# Fitting a nanobody to a WYL domain-containing protein

How do you cover a protein surface where aromatic rings and prolines lie right beside charged side chains? The rings offer nonpolar surface to pack against, but a charge is costly to take out of water unless it finds a partner. This is the problem posed by a patch of strands and loops on our target, a WYL domain-containing protein from Chryseolinea.

The target sequence: MPLPDYDAGVITKQLYDAAQSKRVCSIQLFKETGSRVVHPYGVCRTKQNKIVIVCWQEYGYSAKSTGPGYRNLMLVECSSVKVLPRPFFVRNDFDPADPLYAEWVFHI

The starting nanobody: QVQLVESGGGLVQPRGSLRLSCAASGFIDDFYVFSWYRQAPGKEREMVSTIILKSGTTNYSDSVKGRFTISRDNAKNTVYLHMNSLKPEDTAVYYCNAENEDDSPWGQGTQVTVSS

Folding the sequences together gives this model.
Amino acid sequence: MPLPDYDAGVITKQLYDAAQSKRVCSIQLFKETGSRVVHPYGVCRTKQNKIVIVCWQEYGYSAKSTGPGYRNLMLVECSSVKVLPRPFFVRNDFDPADPLYAEWVFHI
Amino acid sequence: QVQLVESGGGLVQPRGSLRLSCAASGFIDDFYVFSWYRQAPGKEREMVSTIILKSGTTNYSDSVKGRFTISRDNAKNTVYLHMNSLKPEDTAVYYCNAENEDDSPWGQGTQVTVSS
Repeated sequence: MPLPDYDAGVITKQLYDAAQSKRVCSIQLFKETGSRVVHPYGVCRTKQNKIVIVCWQEYGYSAKSTGPGYRNLMLVECSSVKVLPRPFFVRNDFDPADPLYAEWVFHI
Repeated sequence: QVQLVESGGGLVQPRGSLRLSCAASGFIDDFYVFSWYRQAPGKEREMVSTIILKSGTTNYSDSVKGRFTISRDNAKNTVYLHMNSLKPEDTAVYYCNAENEDDSPWGQGTQVTVSS
């Protein structure tokens, strides 16, 4: 299965490793002026055929100035991931069976 | 340059309570998350609780959920761990940690011993 973008395979691998080890990540999107600090939950193709990073954001950039919560970040917009040494606790309200998620590349 | 100092540890009987403090020497609002960790003899250091300072969102490991509470004092540069219903399994050195994009300082730790 070919990967779609120039850094997408590397970014997906970093997120997979961080999700498996339950490590917090700093994610930078191309058009944003700051990074997002998130708990990586997975990478998924949505029913609208978009590839998203599914994560829980604890801090950082937010276009809508919302508090912490789940995010679907466009993988194609991600310029870098930095895996941080700090662990996170997996939330019990994560629903990987939600119909929004058409096909998982991986999930936690 | 922020220094963290834990205090409040000690010897306590089972089902007892302790309050640990983590005092910061600098401006606490430069950090976005505080965490408590513990390390028992012969075991890996494990995260016990976190608080995201801006939102007040807290989280706990399953082993302490319902017994421990993390909080901050808005008037002081201090984060607390309120420990109730203590068990011998909670015996460990407890460390606090703060984090921002640039820095992740640690305290030196405070010993908690729950008698068996």

Numbering runs sequentially along each chain, without an antibody scheme. The target's strands present Trp56, Glu58 and Tyr59, and its loops add Pro68, Arg86, Pro87, Phe88 and Phe89. Every structure and outcome here is computed, and none has been tested experimentally. Each candidate is built from, and compared with, the best so far, which we call the working design.

## 1. N59L

What does N59L do in CDR2? Predicted affinity increases, and this candidate becomes the working design. Both side chains lie against the target's Phe89, but nonpolar leucine probably suits that ring better than a polar amide does.

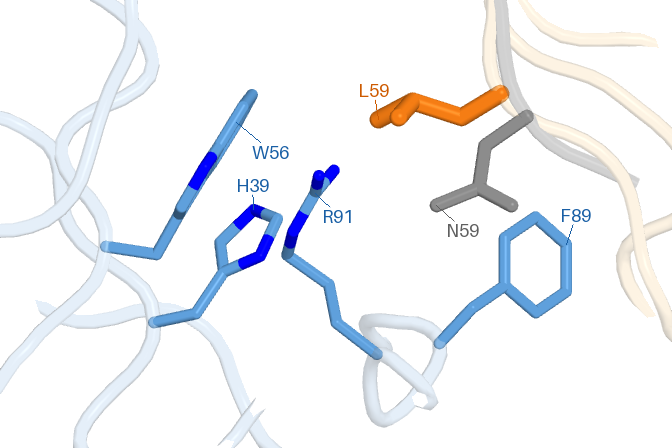
N59L, with the old side chain in gray, the new one in orange, and target His39, Trp56, Phe89 and Arg91 in blue. The close-ups each come from a single predicted structure, whose polar contacts are dashed; some don't hold up in repeat predictions, and the text doesn't count them.

## 2. E99W

And E99W, in CDR3? Predicted affinity decreases sharply, so the binder keeps Glu99. Glutamate packs against the target's Arg86 and forms a salt bridge with it. Tryptophan is bulky and uncharged, which may be why the candidate cannot be placed reliably on the target.

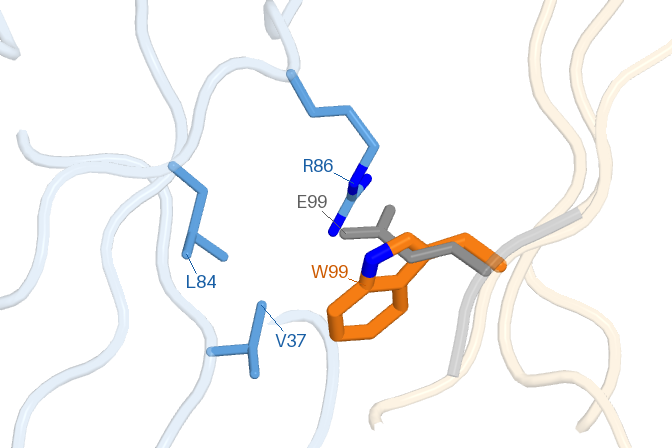
E99W beside target Val37, Leu84 and Arg86.

## 3. Y32L/T57D

What if CDR1 and CDR2 change together, with Y32L/T57D? There is a large decrease in predicted affinity, and both are dropped. The binder's Tyr32 rests on target Val37 and Tyr59, while its Thr57 grazes target Trp56 and Pro68. The candidate has no dependable binding geometry, and either change could be responsible.

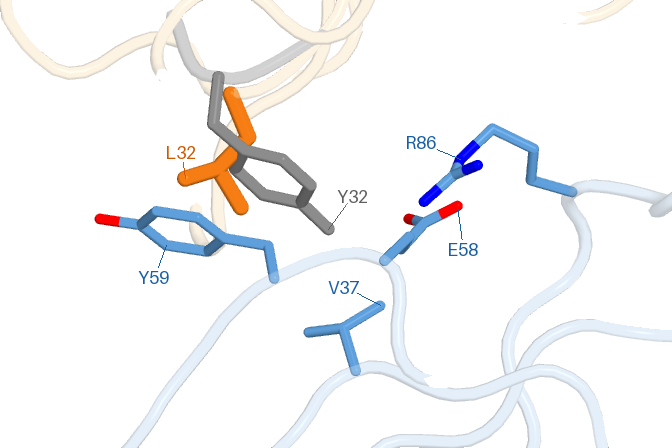
Y32L laid onto the working design's pose, near target Val37, Glu58, Tyr59 and Arg86.

## 4. Y32K

How does Y32K fare? Predicted affinity increases greatly, and the change is carried forward. Lysine keeps the contact with target Tyr59 and gives up the one with Val37, which hardly explains the gain. Its positive charge might complement the target's nearby Glu58, though no salt bridge appears.

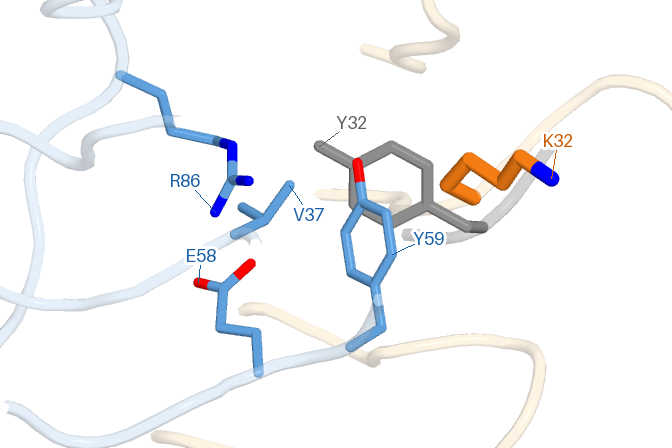
Y32K with target Val37, Glu58, Tyr59 and Arg86.

## 5. F34V

What do you expect from F34V, also in CDR1? Predicted affinity increases, and Val34 joins the working design. Neither side chain touches the target consistently, so contacts offer no explanation. Perhaps the smaller residue lets the loop settle differently.

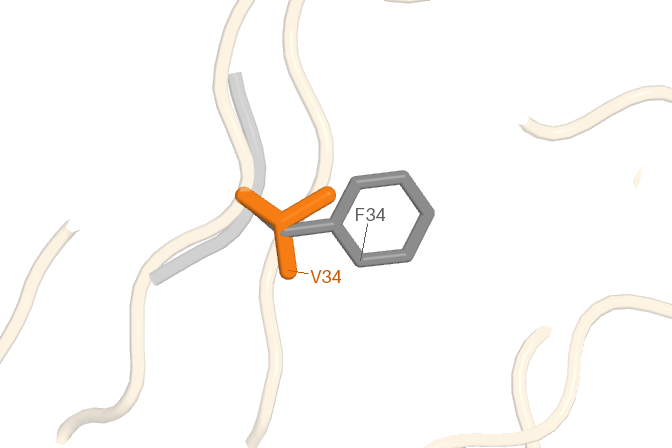
F34V, with no target residue close enough to draw.

## 6. S55T

What comes of adding a methyl group in CDR2, with S55T? Predicted affinity decreases, and serine stays. Threonine loses serine's contact with target Pro68, which the binder's Thr57 picks up, and framework Met47 comes away from target Arg86. The branched side chain may fit this spot less well.

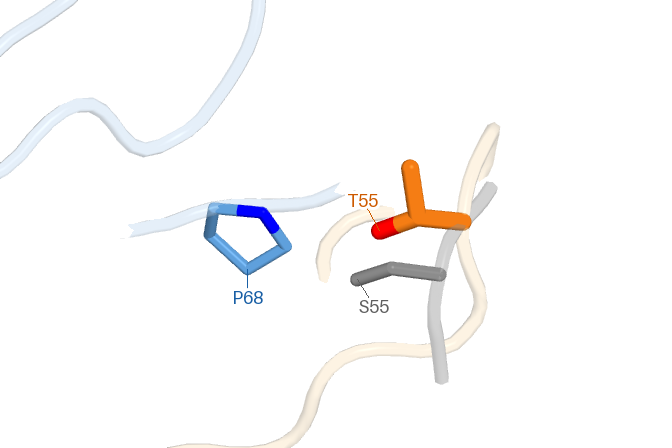
S55T next to target Pro68.

## 7. K32R/L59E

Where does K32R/L59E take us? Predicted affinity decreases steeply, and neither change is kept. The binder's Lys32 lies on target Tyr59, and its Leu59 now spans target Trp56 and Phe89, whereas the candidate's placement is uncertain. A carboxylate against two aromatic rings is a plausible cause, but the arginine could also contribute.

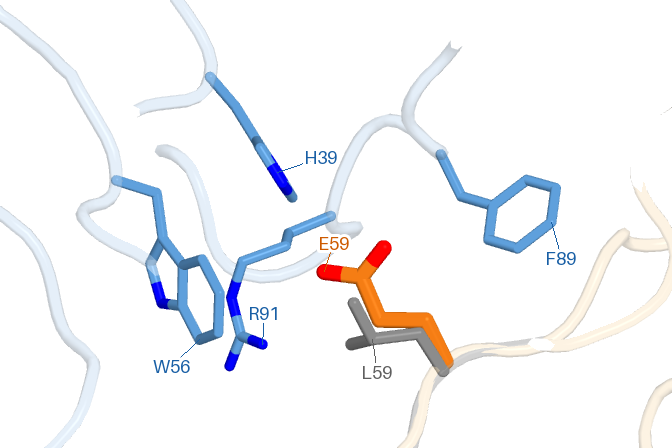
L59E laid onto the working design's pose, among target His39, Trp56, Phe89 and Arg91.

## 8. V33H

What happens with V33H in CDR1? The decrease in predicted affinity is large, so valine remains. It nestles against the target's Tyr59 and Arg86, while histidine yields no convincing complex. A larger, polar ring may be hard to accommodate there.

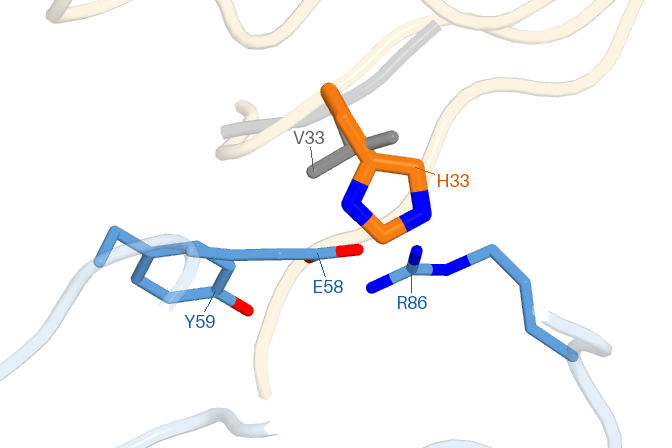
V33H laid onto the working design's pose, with target Glu58, Tyr59 and Arg86.

## 9. V33Q

And a flexible side chain there, V33Q? Again predicted affinity decreases sharply, and the change is discarded. No reliable pose replaces valine's packing on target Tyr59 and Arg86. Like histidine, glutamine is both larger and more polar than valine, so either property could matter.

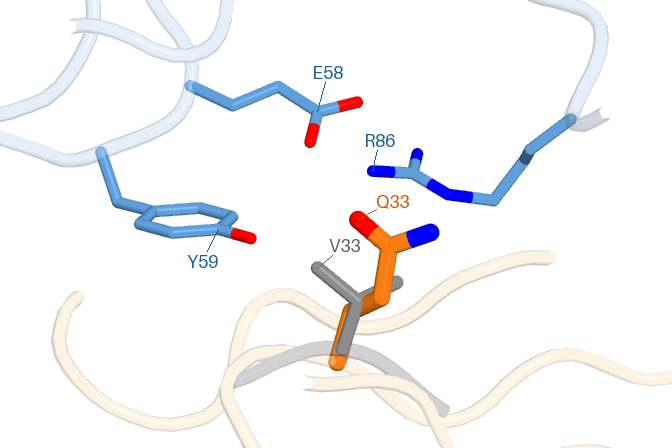
V33Q laid onto the working design's pose, with target Glu58, Tyr59 and Arg86.

## 10. K32Y/L59N

With the binder's Val34 in place, what if K32Y/L59N restores two starting residues? Predicted affinity decreases greatly, and the working design stands. Tyrosine still meets target Tyr59, and asparagine meets target Phe89 but misses Trp56. The binder's Met47 also loses target Arg86. This pair alone cannot tell us what each reversal costs.

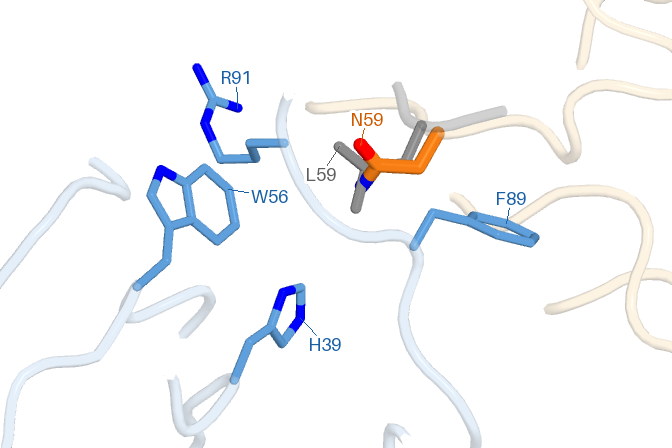
L59N among target His39, Trp56, Phe89 and Arg91.

## 11. S55M/T57W

How about more bulk in CDR2, through S55M/T57W? Predicted affinity decreases by a wide margin, so both are set aside. The binder's Ser55 sits against target Pro68, and its Thr57 brushes Pro68 and Trp56. With the larger pair, no trustworthy arrangement emerges, possibly because one or both crowd the proline's loop.

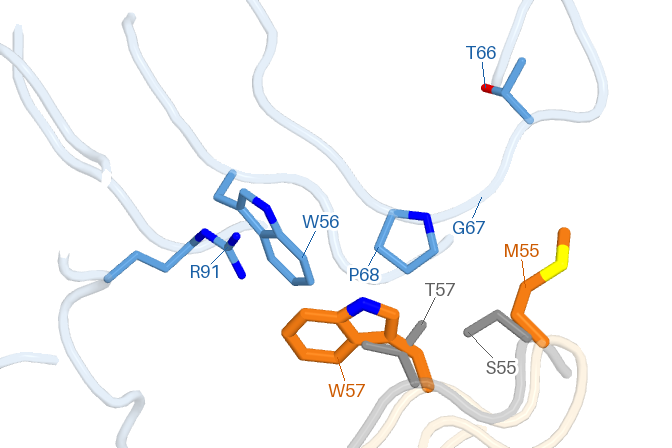
S55M/T57W with target Trp56, Thr66, Gly67, Pro68 and Arg91.

## 12. I52Y/E99Y

What do two tyrosines, I52Y/E99Y, bring? They bring a large decrease in predicted affinity and are not retained. In CDR2, Ile52 packs against target Trp56 and Glu58, while the binder's Glu99 pairs with target Arg86. The candidate has no well-defined pose, which could reflect crowding, the missing charge or both.

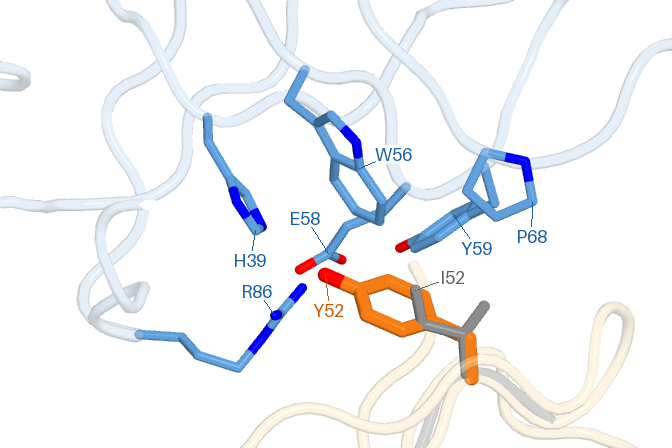
I52Y laid onto the working design's pose, near target Trp56, Glu58, Tyr59 and Pro68.

## 13. V33N

What about V33N, which stays close to valine's size? Predicted affinity decreases steeply, and valine is kept. The binder adopts a different pose, with asparagine against target Tyr16 instead of Tyr59 and Arg86. All three replacements here are polar, suggesting that valine's nonpolar character matters.

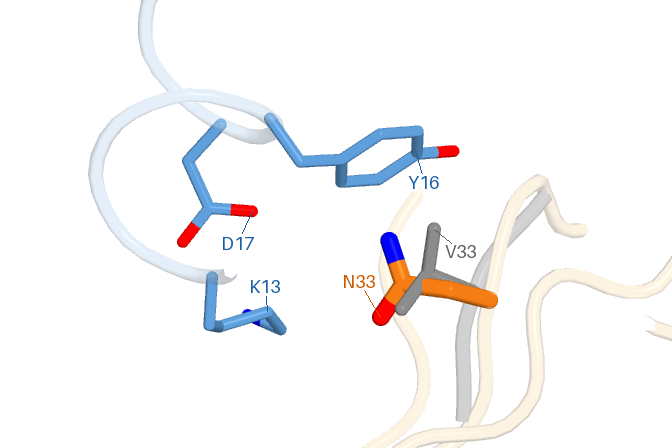
V33N with the earlier binder laid onto the candidate's pose, near target Lys13, Tyr16 and Asp17.

## 14. E99D

What if E99D keeps the charge and shortens the side chain? Predicted affinity decreases greatly, so glutamate stays. Aspartate retains the packing and salt bridge with target Arg86 and adds a hydrogen bond to target Tyr59.

Elsewhere, the binder's Tyr37 gains a hydrogen bond to the backbone of target Pro87, and its Met47 and Thr57 pick up target Phe88 and Pro68, respectively. But its Val33 and Met47 both lose target Arg86, and Met47 also leaves Pro87. The shorter reach may shift the interface at the expense of more valuable packing.

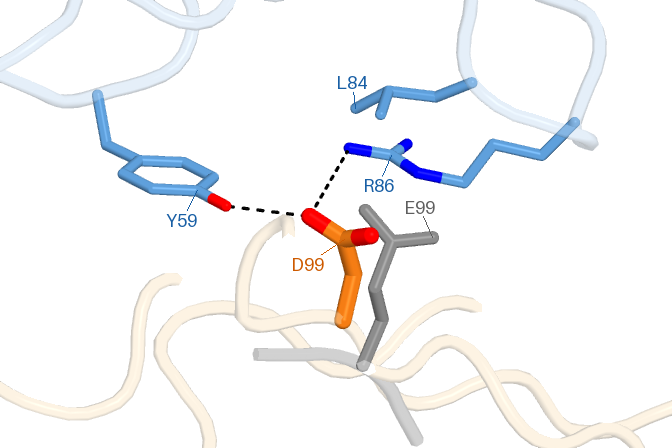
E99D beside target Tyr59, Leu84 and Arg86.

## 15. E99Y

How does E99Y behave alone? Predicted affinity decreases sharply, and the change is dropped. Tyrosine cannot replace the salt bridge to target Arg86, and no dependable pose is found. This change is thus enough for a large loss, leaving the effect of I52Y in candidate 12 unknown.

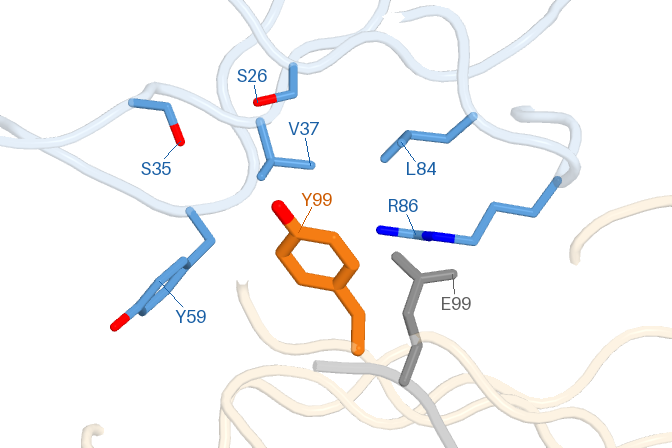
E99Y with target Ser26, Ser35, Val37, Tyr59, Leu84 and Arg86.

## 16. E101S

What about another CDR3 glutamate, with E101S? Predicted affinity decreases, and the binder keeps Glu101. It only skims target Tyr59, while serine makes no lasting contact, and the binder's Met47 slips off target Arg86. So light a contact explains little, and the effect may be indirect.

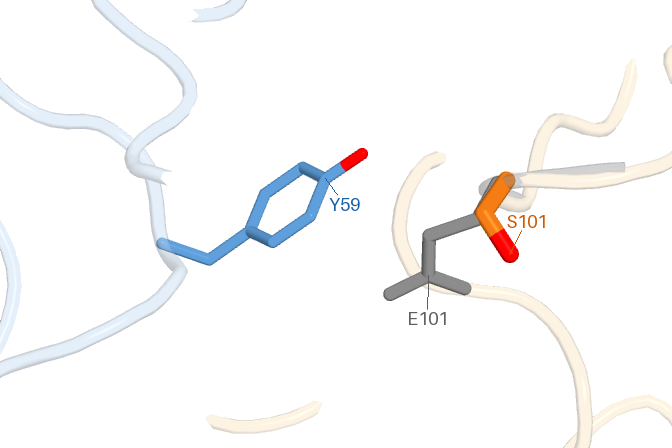
E101S near target Tyr59.

## 17. L59N

What does L59N do by itself? Predicted affinity decreases, so leucine remains. Asparagine keeps target Phe89 but loses Trp56, and the binder's Met47 again parts from target Arg86. The loss is smaller than in candidate 10, suggesting that the binder's Lys32 still contributes.

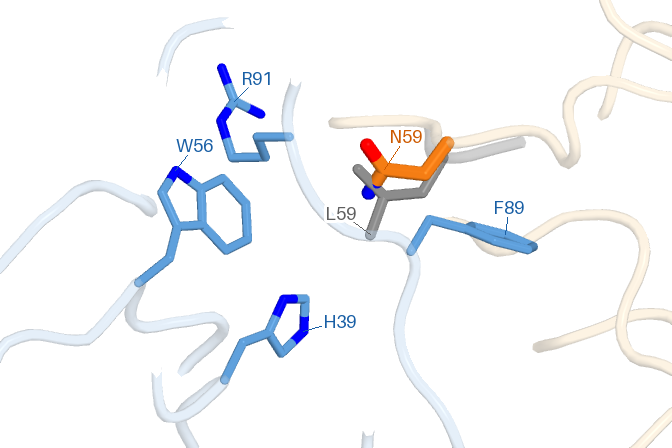
L59N with target His39, Trp56, Phe89 and Arg91.

## 18. T50V/T57V

What if T50V/T57V swaps two CDR2 hydroxyls for methyl groups? Predicted affinity increases, and both changes are adopted. Binder position 50 goes from no stable contact to a light touch on target Phe89. Position 57 goes from grazing target Trp56 and Pro68 to packing against Pro68. More nonpolar surface at similar size plausibly suits these rings, though neither change can be credited separately.

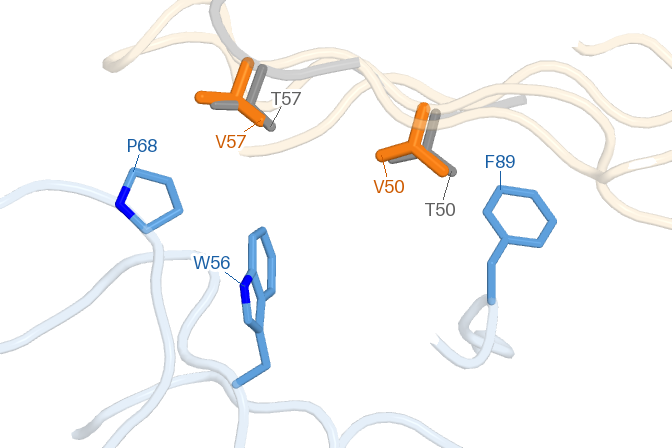
T50V/T57V with target Trp56, Pro68 and Phe89.

## What does this target want?

The best design overall carries Y32K/F34V/T50V/T57V/N59L. Its predicted affinity is far above that of the start, and its interface is modelled with confidence.

Its sequence: QVQLVESGGGLVQPRGSLRLSCAASGFIDDFKVVSWYRQAPGKEREMVSVIILKSGVTLYSDSVKGRFTISRDNAKNTVYLHMNSLKPEDTAVYYCNAENEDDSPWGQGTQVTVSS

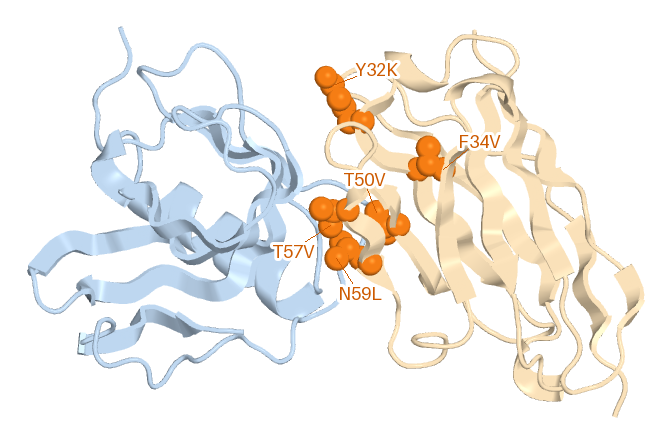
The final complex, with the target in pale blue, the binder in pale orange, and side chains that differ from the start as orange spheres.

The predictions favor modestly sized nonpolar side chains over the target's Trp56, Pro68 and Phe89: the binder's Leu59 and, as a pair, Val50 and Val57, alongside the original Ile52 and a small Ser55. Around the target's Tyr59 and Arg86, they favor lysine at binder position 32, valine at 33, and glutamate at 99, where length appears to matter as well as charge. The binder's Val34 and Glu101 are preferred despite little direct contact. Framework Tyr37, Met47 and Ser61 cover the target loop from Arg86 to Phe89, though alternatives there are untested.

The predictions argue against polar residues at binder positions 33 and 59, threonine at 55, and an aromatic ring or shorter acid at 99. Large side chains at 55 and 57, aspartate at 57 and tyrosine at 52 also call for caution, but that evidence comes only from paired changes.